The target is a THD domain-containing protein from Dreissena polymorpha.

Target sequence: MLCNYARNPIFVEQIFFPESHIFRWKKSEGSNSVLQSNNDPCIVLIQPGLYGTFSQITFKFSPSSLDRVGHSLYVISNVTGNETETMITKRTLDKPQLTPNTYVYLLPSNINAFVSIGSGDKVCVSPSTSDMVYISAVDNTLTAVRFKS

Starting minibinder: SDDDDLEITFVPNDEDDNDEYESKFKKTVSPEKAEELKEEVEEFLEEVEEEYEELLENEDNLSESERQRLNMLKNMIMGLKAFIEVLDD

Co-folded model of the target and the binder:
């Protein structure tokens, strides 16, 4: 049971990678403010409002891995039956300089944004490639918090 | 009704990393609306900080889900503080 917060509903989304190669978020059990979106890296926010959105994706670099990854947050709106995608922020991370004894380097990326959200909009957070994500429930998060005002 | 026409998009700019970073848009709200929002966000930040400190006191004994929550709260605190700073101007 989460702490009692006086003003705003809080919901937390946990990472779920059912078969590798597909990055997506799993909604927390019992959350009534969000719907899970099954085929994309998005969550559906039921109520309109100003949302703070917060995400961490942890990337796994190795000597043979890609040199650069991306961590993107975007919104998909459906106002008139047409979906519109709006890029909010994108963070690009370069492979760190690895020492000869480094087999794996874990590099967390954190992004945040505060955006006005219409009813049923999707908040989407995705890596540039799922193959570079370190699969760990504690190191990949997505949270959206609604402000009433 | 004018409140509903304003769009807020704020992305904290973190320049301590060795990566490229795209930032978008500052707020487009009245000073009065910004102050109201700041108060709401500050109140929420206080609640988040309280839970964060409670979990941190027990850091060595956290379950996997509690550790995930600790990480989430840490990220939220950073973002909320950055947002308040922008609203404070």
């Amino acid at each position: 049971m989460l702490c009692n917060y006086a003003r705003n509903p809080i919901f937390v989304e946990q990472i779920f990678f059912p078969e590798s190669h597909i990055f997506r978020w799993k909604k927390s059990e019992g959350s009534n403010s969000v719907l899970q979106s099954n085929n994309d890296p998005c969550i559906v926010l039921i109520q309109p409002g100003l949302y703070g959105t917060f995400s961490q994706i942890t990337f796994k670099f190795s000597p043979s891995s890609l040199d650069r990854v991306g961590h993107s947050l975007y919104v998909i709106s459906n106002v008139t039956g047409n979906e519109t995608e709006t890029m909010i922020t994108k963070r690009t991370l370069d492979k760190p300089q690895l020492t000869p004894n480094t087999y794996v380097y874990l590099l967390p990326s954190n992004i945040n944004a505060f955006v006005s959200i219409g009813s049923g909009d999707k908040v989407c957070v995705s890596p540039s490639t799922s193959d570079m994500v370190y699969i760990s429930a504690v190191d990949n998060t997505l949270t959206a918090v609604r402000f009433k005002s | 009704s004018d409140d509903d026409d304003l769009e807020i998009t704020f992305v904290p700019n973190d320049e301590d990393d060795n990566d490229e970073y795209e930032s978008k848009f500052k707020k487009t709200v009245s000073p009065e609306k910004a102050e109201e929002l700041k108060e709401e966000v500050e109140e929420f930040l206080e609640e988040v900080e309280e839970e964060y400190e409670e979990l941190l006191e027990n850091e060595d004994n956290l379950s996997e889900s509690e550790r995930q929550r600790l990480n989430m709260l840490k990220n939220m605190i950073m973002g909320l503080k950055a947002f308040i700073e922008v609203l404070d101007d």

Every structure and every effect of a sequence change described here is a computational prediction, not a measurement.

Problem. In the binder's second helix, E43 forms a salt bridge with target R7, while E47 lies against target Y5 and hydrogen-bonds to the A6 backbone. What does E43Q/E47V do?

Solution. Predicted binding is about the same, so the starting design remains the incumbent. In a shifted pose, Q43 rests on target Y5 and V47 has no steady partner. New contacts, including a salt bridge from binder D14 to target R91, may offset the losses.

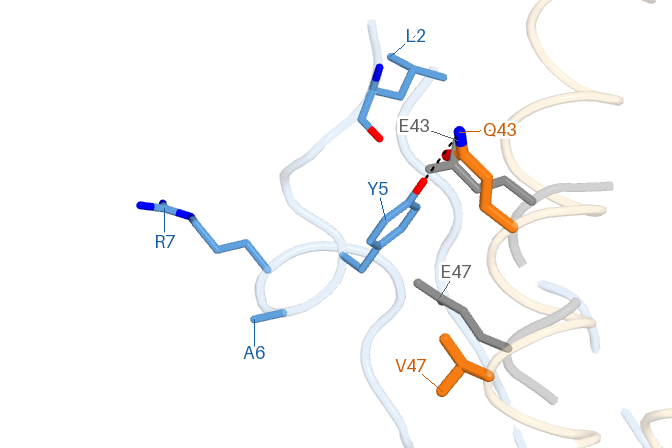
E43Q/E47V near target Y5, A6 and R7, with old side chains gray, new ones orange and target residues blue. Only one of the repeated predictions is pictured each time, with dashes for its possible hydrogen bonds; the text counts only contacts that most of the models share.

Problem. Binder E40 lies against target F147 and hydrogen-bonds to the backbone of K148 and S149. R69, in the third helix, grazes target L2 and Y5. How does E40M/R69W fare?

Solution. The modelled interface deteriorates. M40 keeps the F147 contact, but methionine cannot replace the carboxylate's hydrogen bonds, and W69 finds no lasting partner. Either change could be responsible.

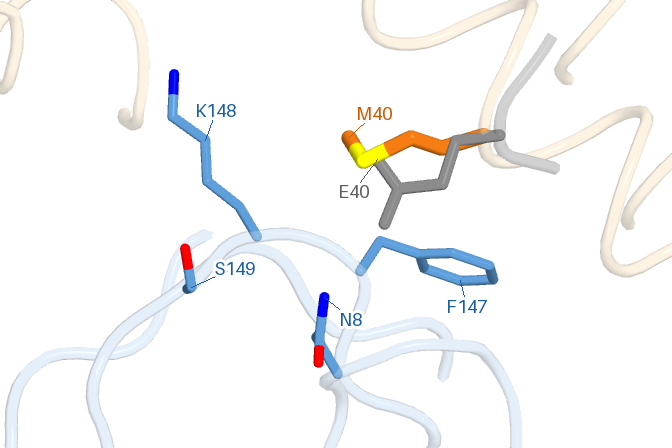
E40M beside target F147, K148 and S149.

Problem. Binder V41 sits against target F147, and G79 lightly touches target F54, N112 and F114. What follows from V41A/G79V?

Solution. A large predicted loss. A41 still reaches F147 and V79 meets F54, but the pose moves and binder F44 leaves target Y5. Valine may crowd a close approach that glycine allows, though the smaller A41 could also contribute.

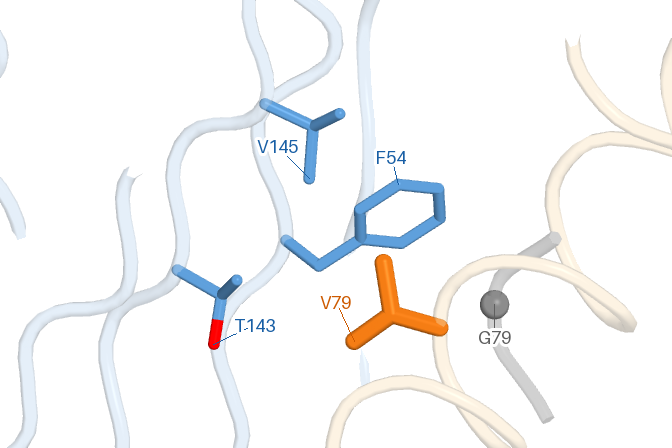
G79V near target F54, T143 and V145, with the old binder laid onto the new pose.

Problem. In the third helix, M72 contacts target T143, and L80 contacts target F54 and F114. What about M72I/L80M?

Solution. The modelled interface improves, and this variant becomes the incumbent. The pose adjusts, with I72 covering both T141 and T143 while M80 retains F114. Branched isoleucine plausibly fits the threonines better than flexible methionine, although this pair alone cannot assign the credit.

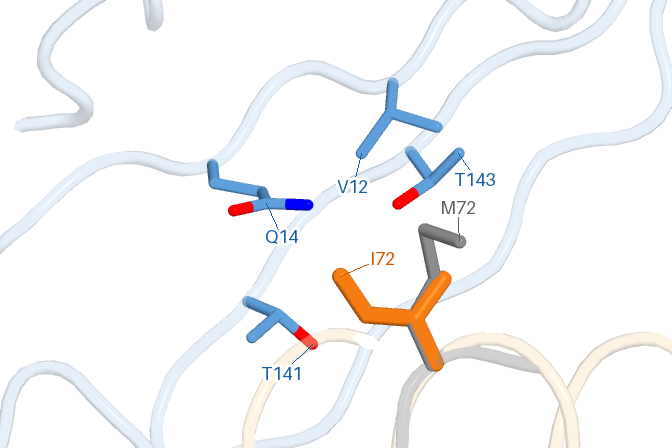
M72I beside target T141 and T143.

Problem. Binder E47 now rests on target Y5, while E50 has no steady contact. Does E47Q/E50H matter?

Solution. Predicted binding hardly moves, and the incumbent stays. Q47 lies on Y5 and hydrogen-bonds to the target's A6 backbone, which an amide can do without a charge. H50 remains unengaged.

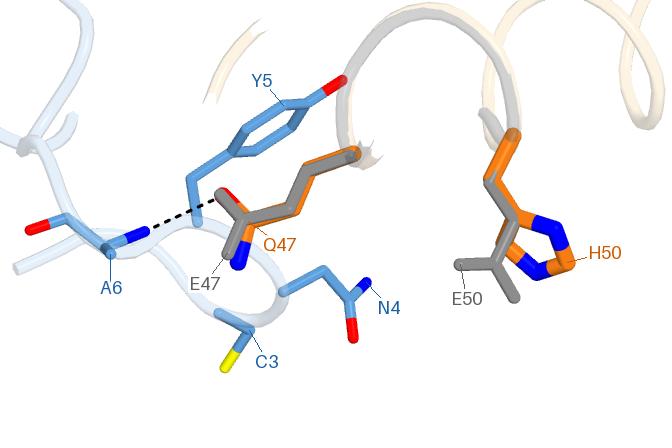
E47Q/E50H near target N4, Y5 and A6.

Problem. Binder L6, in a loop, brushes target L50 and S116. D19, in the first helix, forms a salt bridge with target R91. What is the effect of L6V/D19G?

Solution. There is no appreciable predicted gain or loss. V6 loses touch and G19 only skims R91 and T92. The salt bridge seems dispensable, or is offset by new packing, such as binder V48 on target Y5.

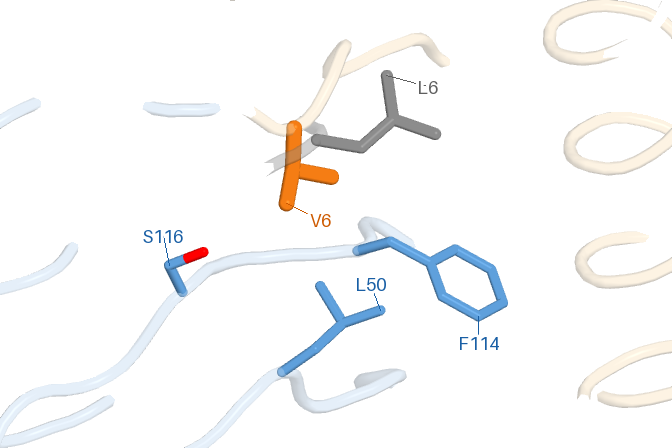
L6V near target L50, F114 and S116.

Problem. Binder loop residue P12 just reaches target N112, and E54 in the second helix has no regular partner. How does P12V/E54Q compare?

Solution. The modelled interface is essentially as good as before, so neither change is kept. V12 grazes target N110 and N112, and Q54 grazes L2. Such marginal contacts probably contribute little.

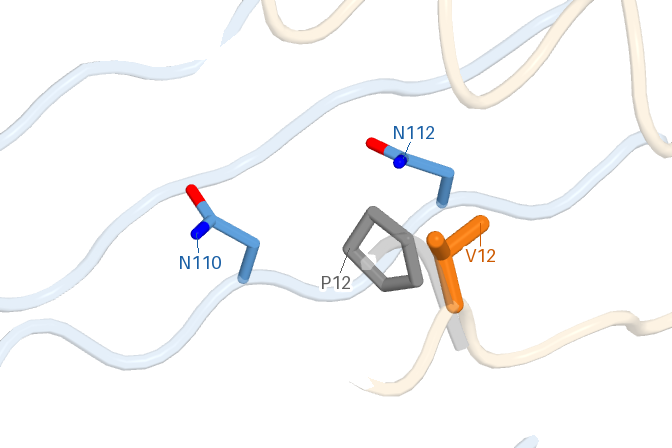
P12V beside target N110 and N112.

Problem. Binder F44 nestles against target Y5, V145 and F147, while R69 brushes target I10. What happens with F44L/R69D?

Solution. This variant is expected to be a weaker binder. L44 touches A6 and F147 but no longer packs against Y5 or V145, and D69 makes no steady contact. Leucine probably cannot span the patch that the ring covers, though the charge reversal at 69 may also cost something.

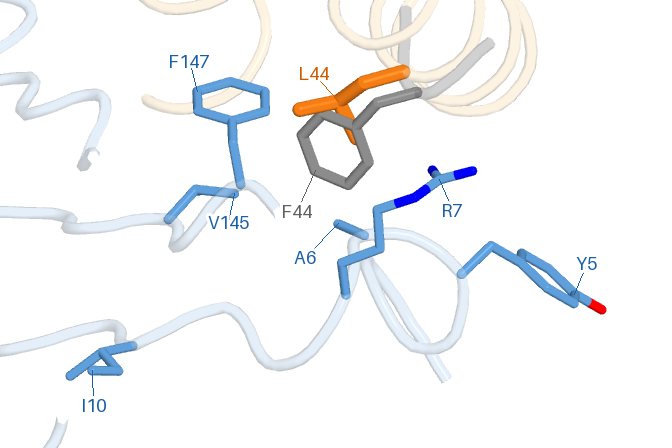
F44L among target Y5, A6, V145 and F147.

Problem. Binder A34, in the second helix, has no steady target contact, and E64, in the third, leans on target V138. What does A34I/E64D bring?

Solution. A predicted gain, making this the incumbent. I34 still lacks a partner and D64 only grazes V138, so their own contacts do not explain it. The pose shifts, and the binder's strand residue I8 gains packing on target L50 and backbone hydrogen bonds with S116. The benefit may therefore be indirect.

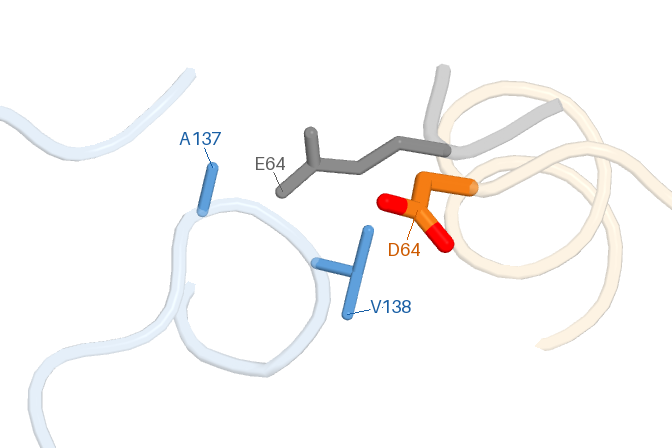
E64D near target A137 and V138.

Problem. Binder T9, in the strand, touches target I88, and I72 now fits against target F11, T141 and T143. How does T9I/I72M turn out?

Solution. Predicted binding is much weaker. I9 only skims I88 and F114, and M72 only skims E13 and T143. Both positions lose close packing, suggesting that a hydrophobic side chain must also have a suitable shape.

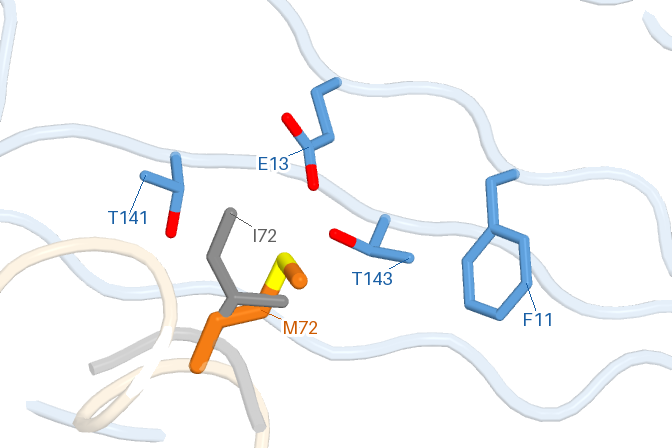
I72M near target F11, E13, T141 and T143.

Problem. Binder L37, in the second helix, contacts target L50 and S149, while R69 now lies on target F11. What comes of L37F/R69K?

Solution. The result is a predicted loss. F37 keeps L50 but not S149, and K69 moves to target L2. The pose shifts, costing binder I8 a hydrogen bond to target S116. Either the bulkier ring or the loss of arginine's flat group against F11 could explain it.

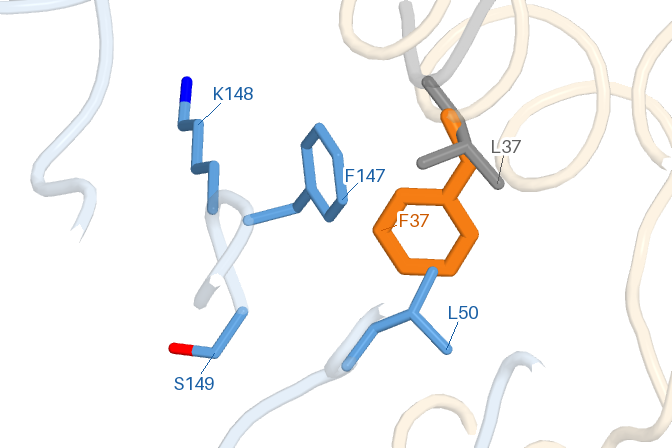
L37F near target L50, F147 and S149.

Problem. Binder E36 brushes target S149, next to L37 on target L50 and S149. What does E36K/L37N do?

Solution. Predicted binding weakens. K36 reaches S149 and N37 stays on L50, but in the altered pose binder F10 and R69 come off target F114 and F11, respectively. Polar asparagine is probably a poor partner for L50, though the effect of K36 cannot be separated.

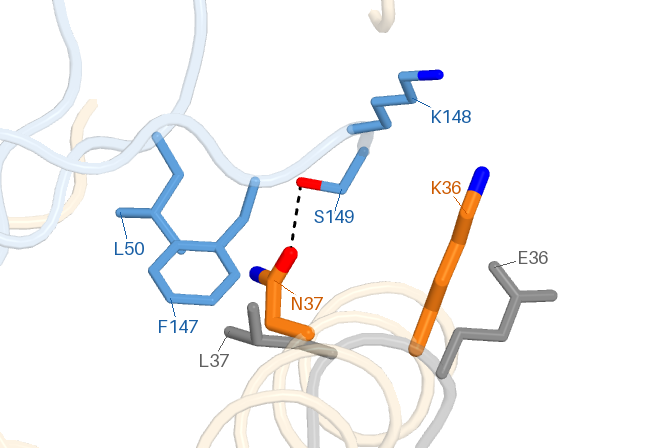
E36K/L37N near target L50, K148 and S149.

Problem. Binder F10, in the strand, pairs its backbone with target F114 and packs against it. I72 covers target F11, T141 and T143. What about F10L/I72M?

Solution. The modelled interface deteriorates. L10 disengages, the pose moves, and the binder's backbone hydrogen bonds to target S116 disappear. M72 just grazes T143. Methionine's looser fit is again a suspect, alongside the disturbed strand.

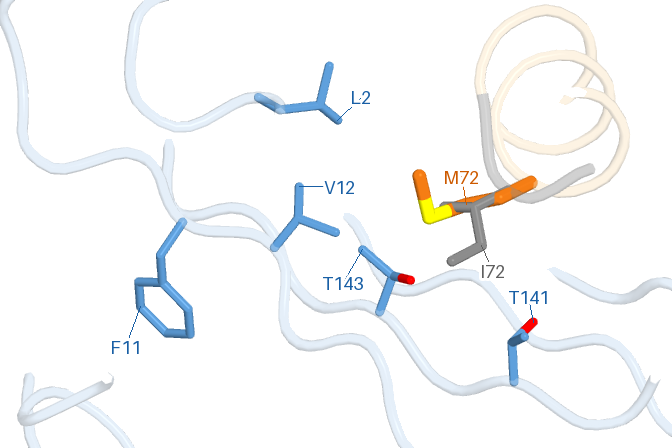
I72M near target F11, T141 and T143.

Problem. Binder E47 contacts target Y5 and the A6 backbone. Q68, in the third helix, hydrogen-bonds to the target's A137 backbone and lies along V138 and T141. How does E47V/Q68K fare?

Solution. Predicted binding is effectively unchanged, and the incumbent stands. V47 merely brushes target L2, while K68 keeps the packing without the hydrogen bond. Neither original hydrogen bond appears essential.

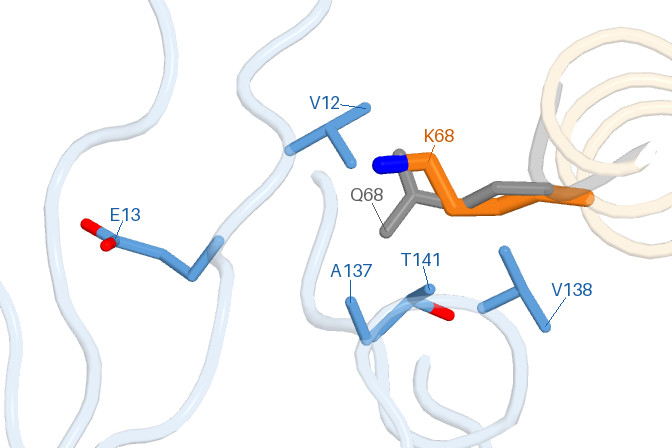
Q68K beside target A137, V138 and T141.

Problem. Binder loop residue E7 grazes target S116, and Q68 contacts target A137, V138 and T141. What follows from E7K/Q68Y?

Solution. A weaker binder is expected. K7 still grazes S116, and Y68 packs on V138 and T141 without the A137 hydrogen bond. Lysine lost that bond with no evident penalty, so the contacts do not explain this result. Tyrosine's bulk and the charge reversal at 7 are both candidates.

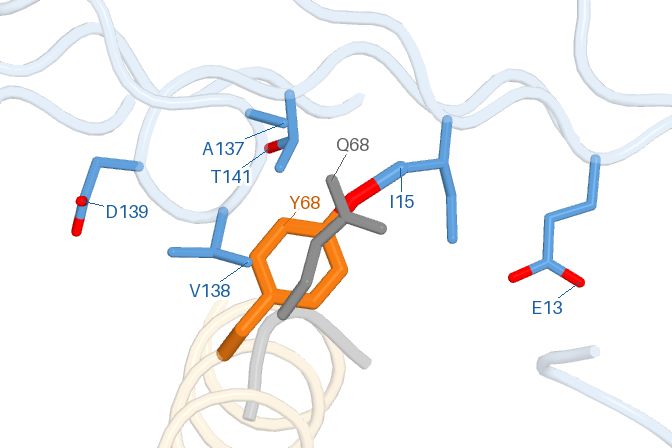
Q68Y beside target A137, V138 and T141.

Problem. Binder I8 touches target L50 and hydrogen-bonds through its backbone to S116, while M80 rests on target F114. What is the effect of I8L/M80L?

Solution. The modelled interface holds level, and neither change is adopted. L8 preserves the same contacts, and L80 touches both F54 and F114. Since leucine can return to 80 without apparent cost, the earlier gain from M72I/L80M more likely came from I72.

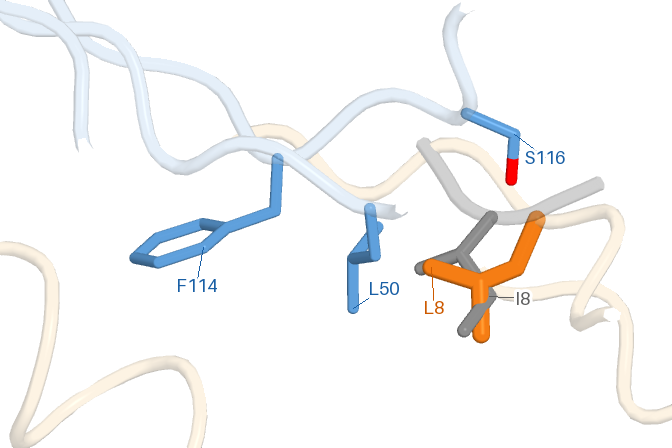
I8L near target L50, F114 and S116.

Problem. Binder D64 skims target V138, and I72 contacts target F11, T141 and T143. What happens when D64E/I72M restores both starting residues?

Solution. Predicted binding is weaker. E64 packs on V138 again, while M72 keeps F11 but gives up the threonines. Every return to methionine has accompanied a predicted loss, which points toward position 72, although always with another change present.

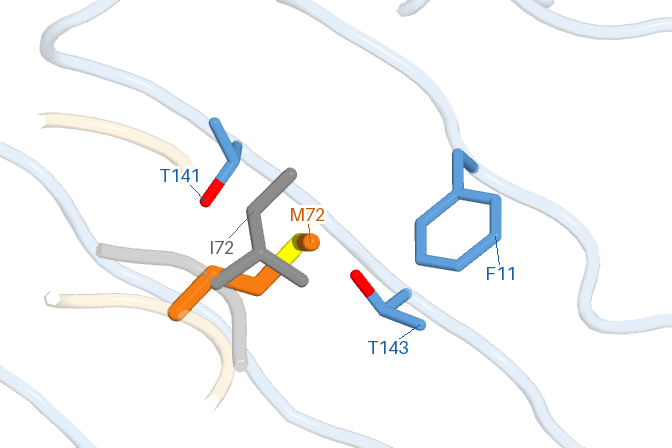
I72M beside target F11, T141 and T143.

Problem. Binder F10 pairs with and packs on target F114. E51, in the second helix, lies against target Y5 and hydrogen-bonds to it. How does F10A/E51D compare?

Solution. It is expected to bind about as well, and the incumbent stays. D51 keeps both interactions with Y5. A10 only brushes target R91, and strand pairing is lost as the pose shifts, though binder F25 picks up target L50. F10 thus seems replaceable, further implicating M72 in the F10L/I72M result.

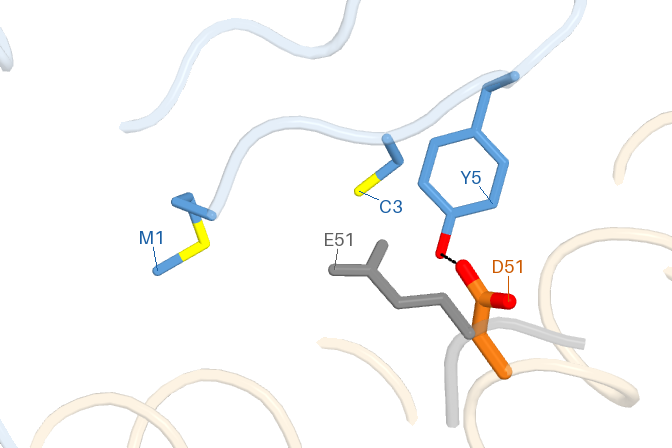
E51D near target M1, C3 and Y5.

Problem. Binder K33, in the second helix, grazes target S149, and M76, in the third, lies against target F54. What does K33A/M76Q do?

Solution. The predicted loss is large, and the binder cannot be placed reliably enough to read its contacts. Putting a polar amide against F54 is the likelier cause, since K33 was peripheral, but the changes are not tested separately.

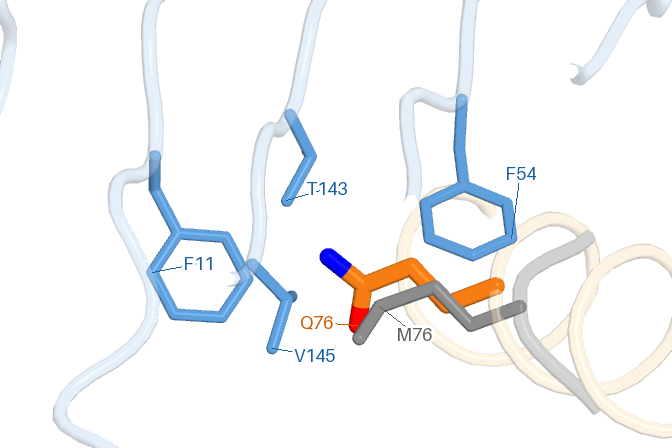
M76Q near target F11, F54, T143 and V145, with the variant laid onto the earlier design's pose.

The best design overall carries A34I/E64D/M72I/L80M. It is expected to be a much stronger binder than the start, and its modelled interface is confident.

Final sequence: SDDDDLEITFVPNDEDDNDEYESKFKKTVSPEKIEELKEEVEEFLEEVEEEYEELLENEDNLSDSERQRLNILKNMIMGMKAFIEVLDD

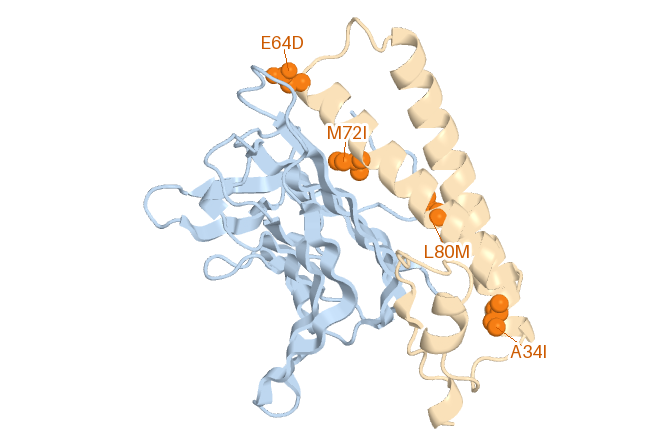
The final complex, with the target pale blue, the binder pale orange and side chains that differ from the start as orange spheres.

The predictions favor a binder that covers the target's exposed hydrophobic residues with well-fitted side chains. In the third helix, they favor branched isoleucine at 72 against target F11, T141 and T143, nonpolar methionine at 76 against F54, and methionine or leucine at 80 against F114. In the second helix, they favor leucine at 37 on target L50, valine at 41 on F147, and an aromatic ring at 44 spanning Y5, V145 and F147. Glutamate at 40 supplies hydrogen bonds to the target's final residues, and arginine at 69 lies on F11.

The binder's strand pairs with target F114 and S116 and accepts isoleucine or leucine at 8, though that pairing can be lost without a predicted penalty. Binder positions 47 and 51 also appear forgiving. With the caution that every change came paired, the predictions argue against methionine at 72, polar residues at 37 or 76, smaller side chains at 41 or 44, and added bulk at 37, 68 or 79.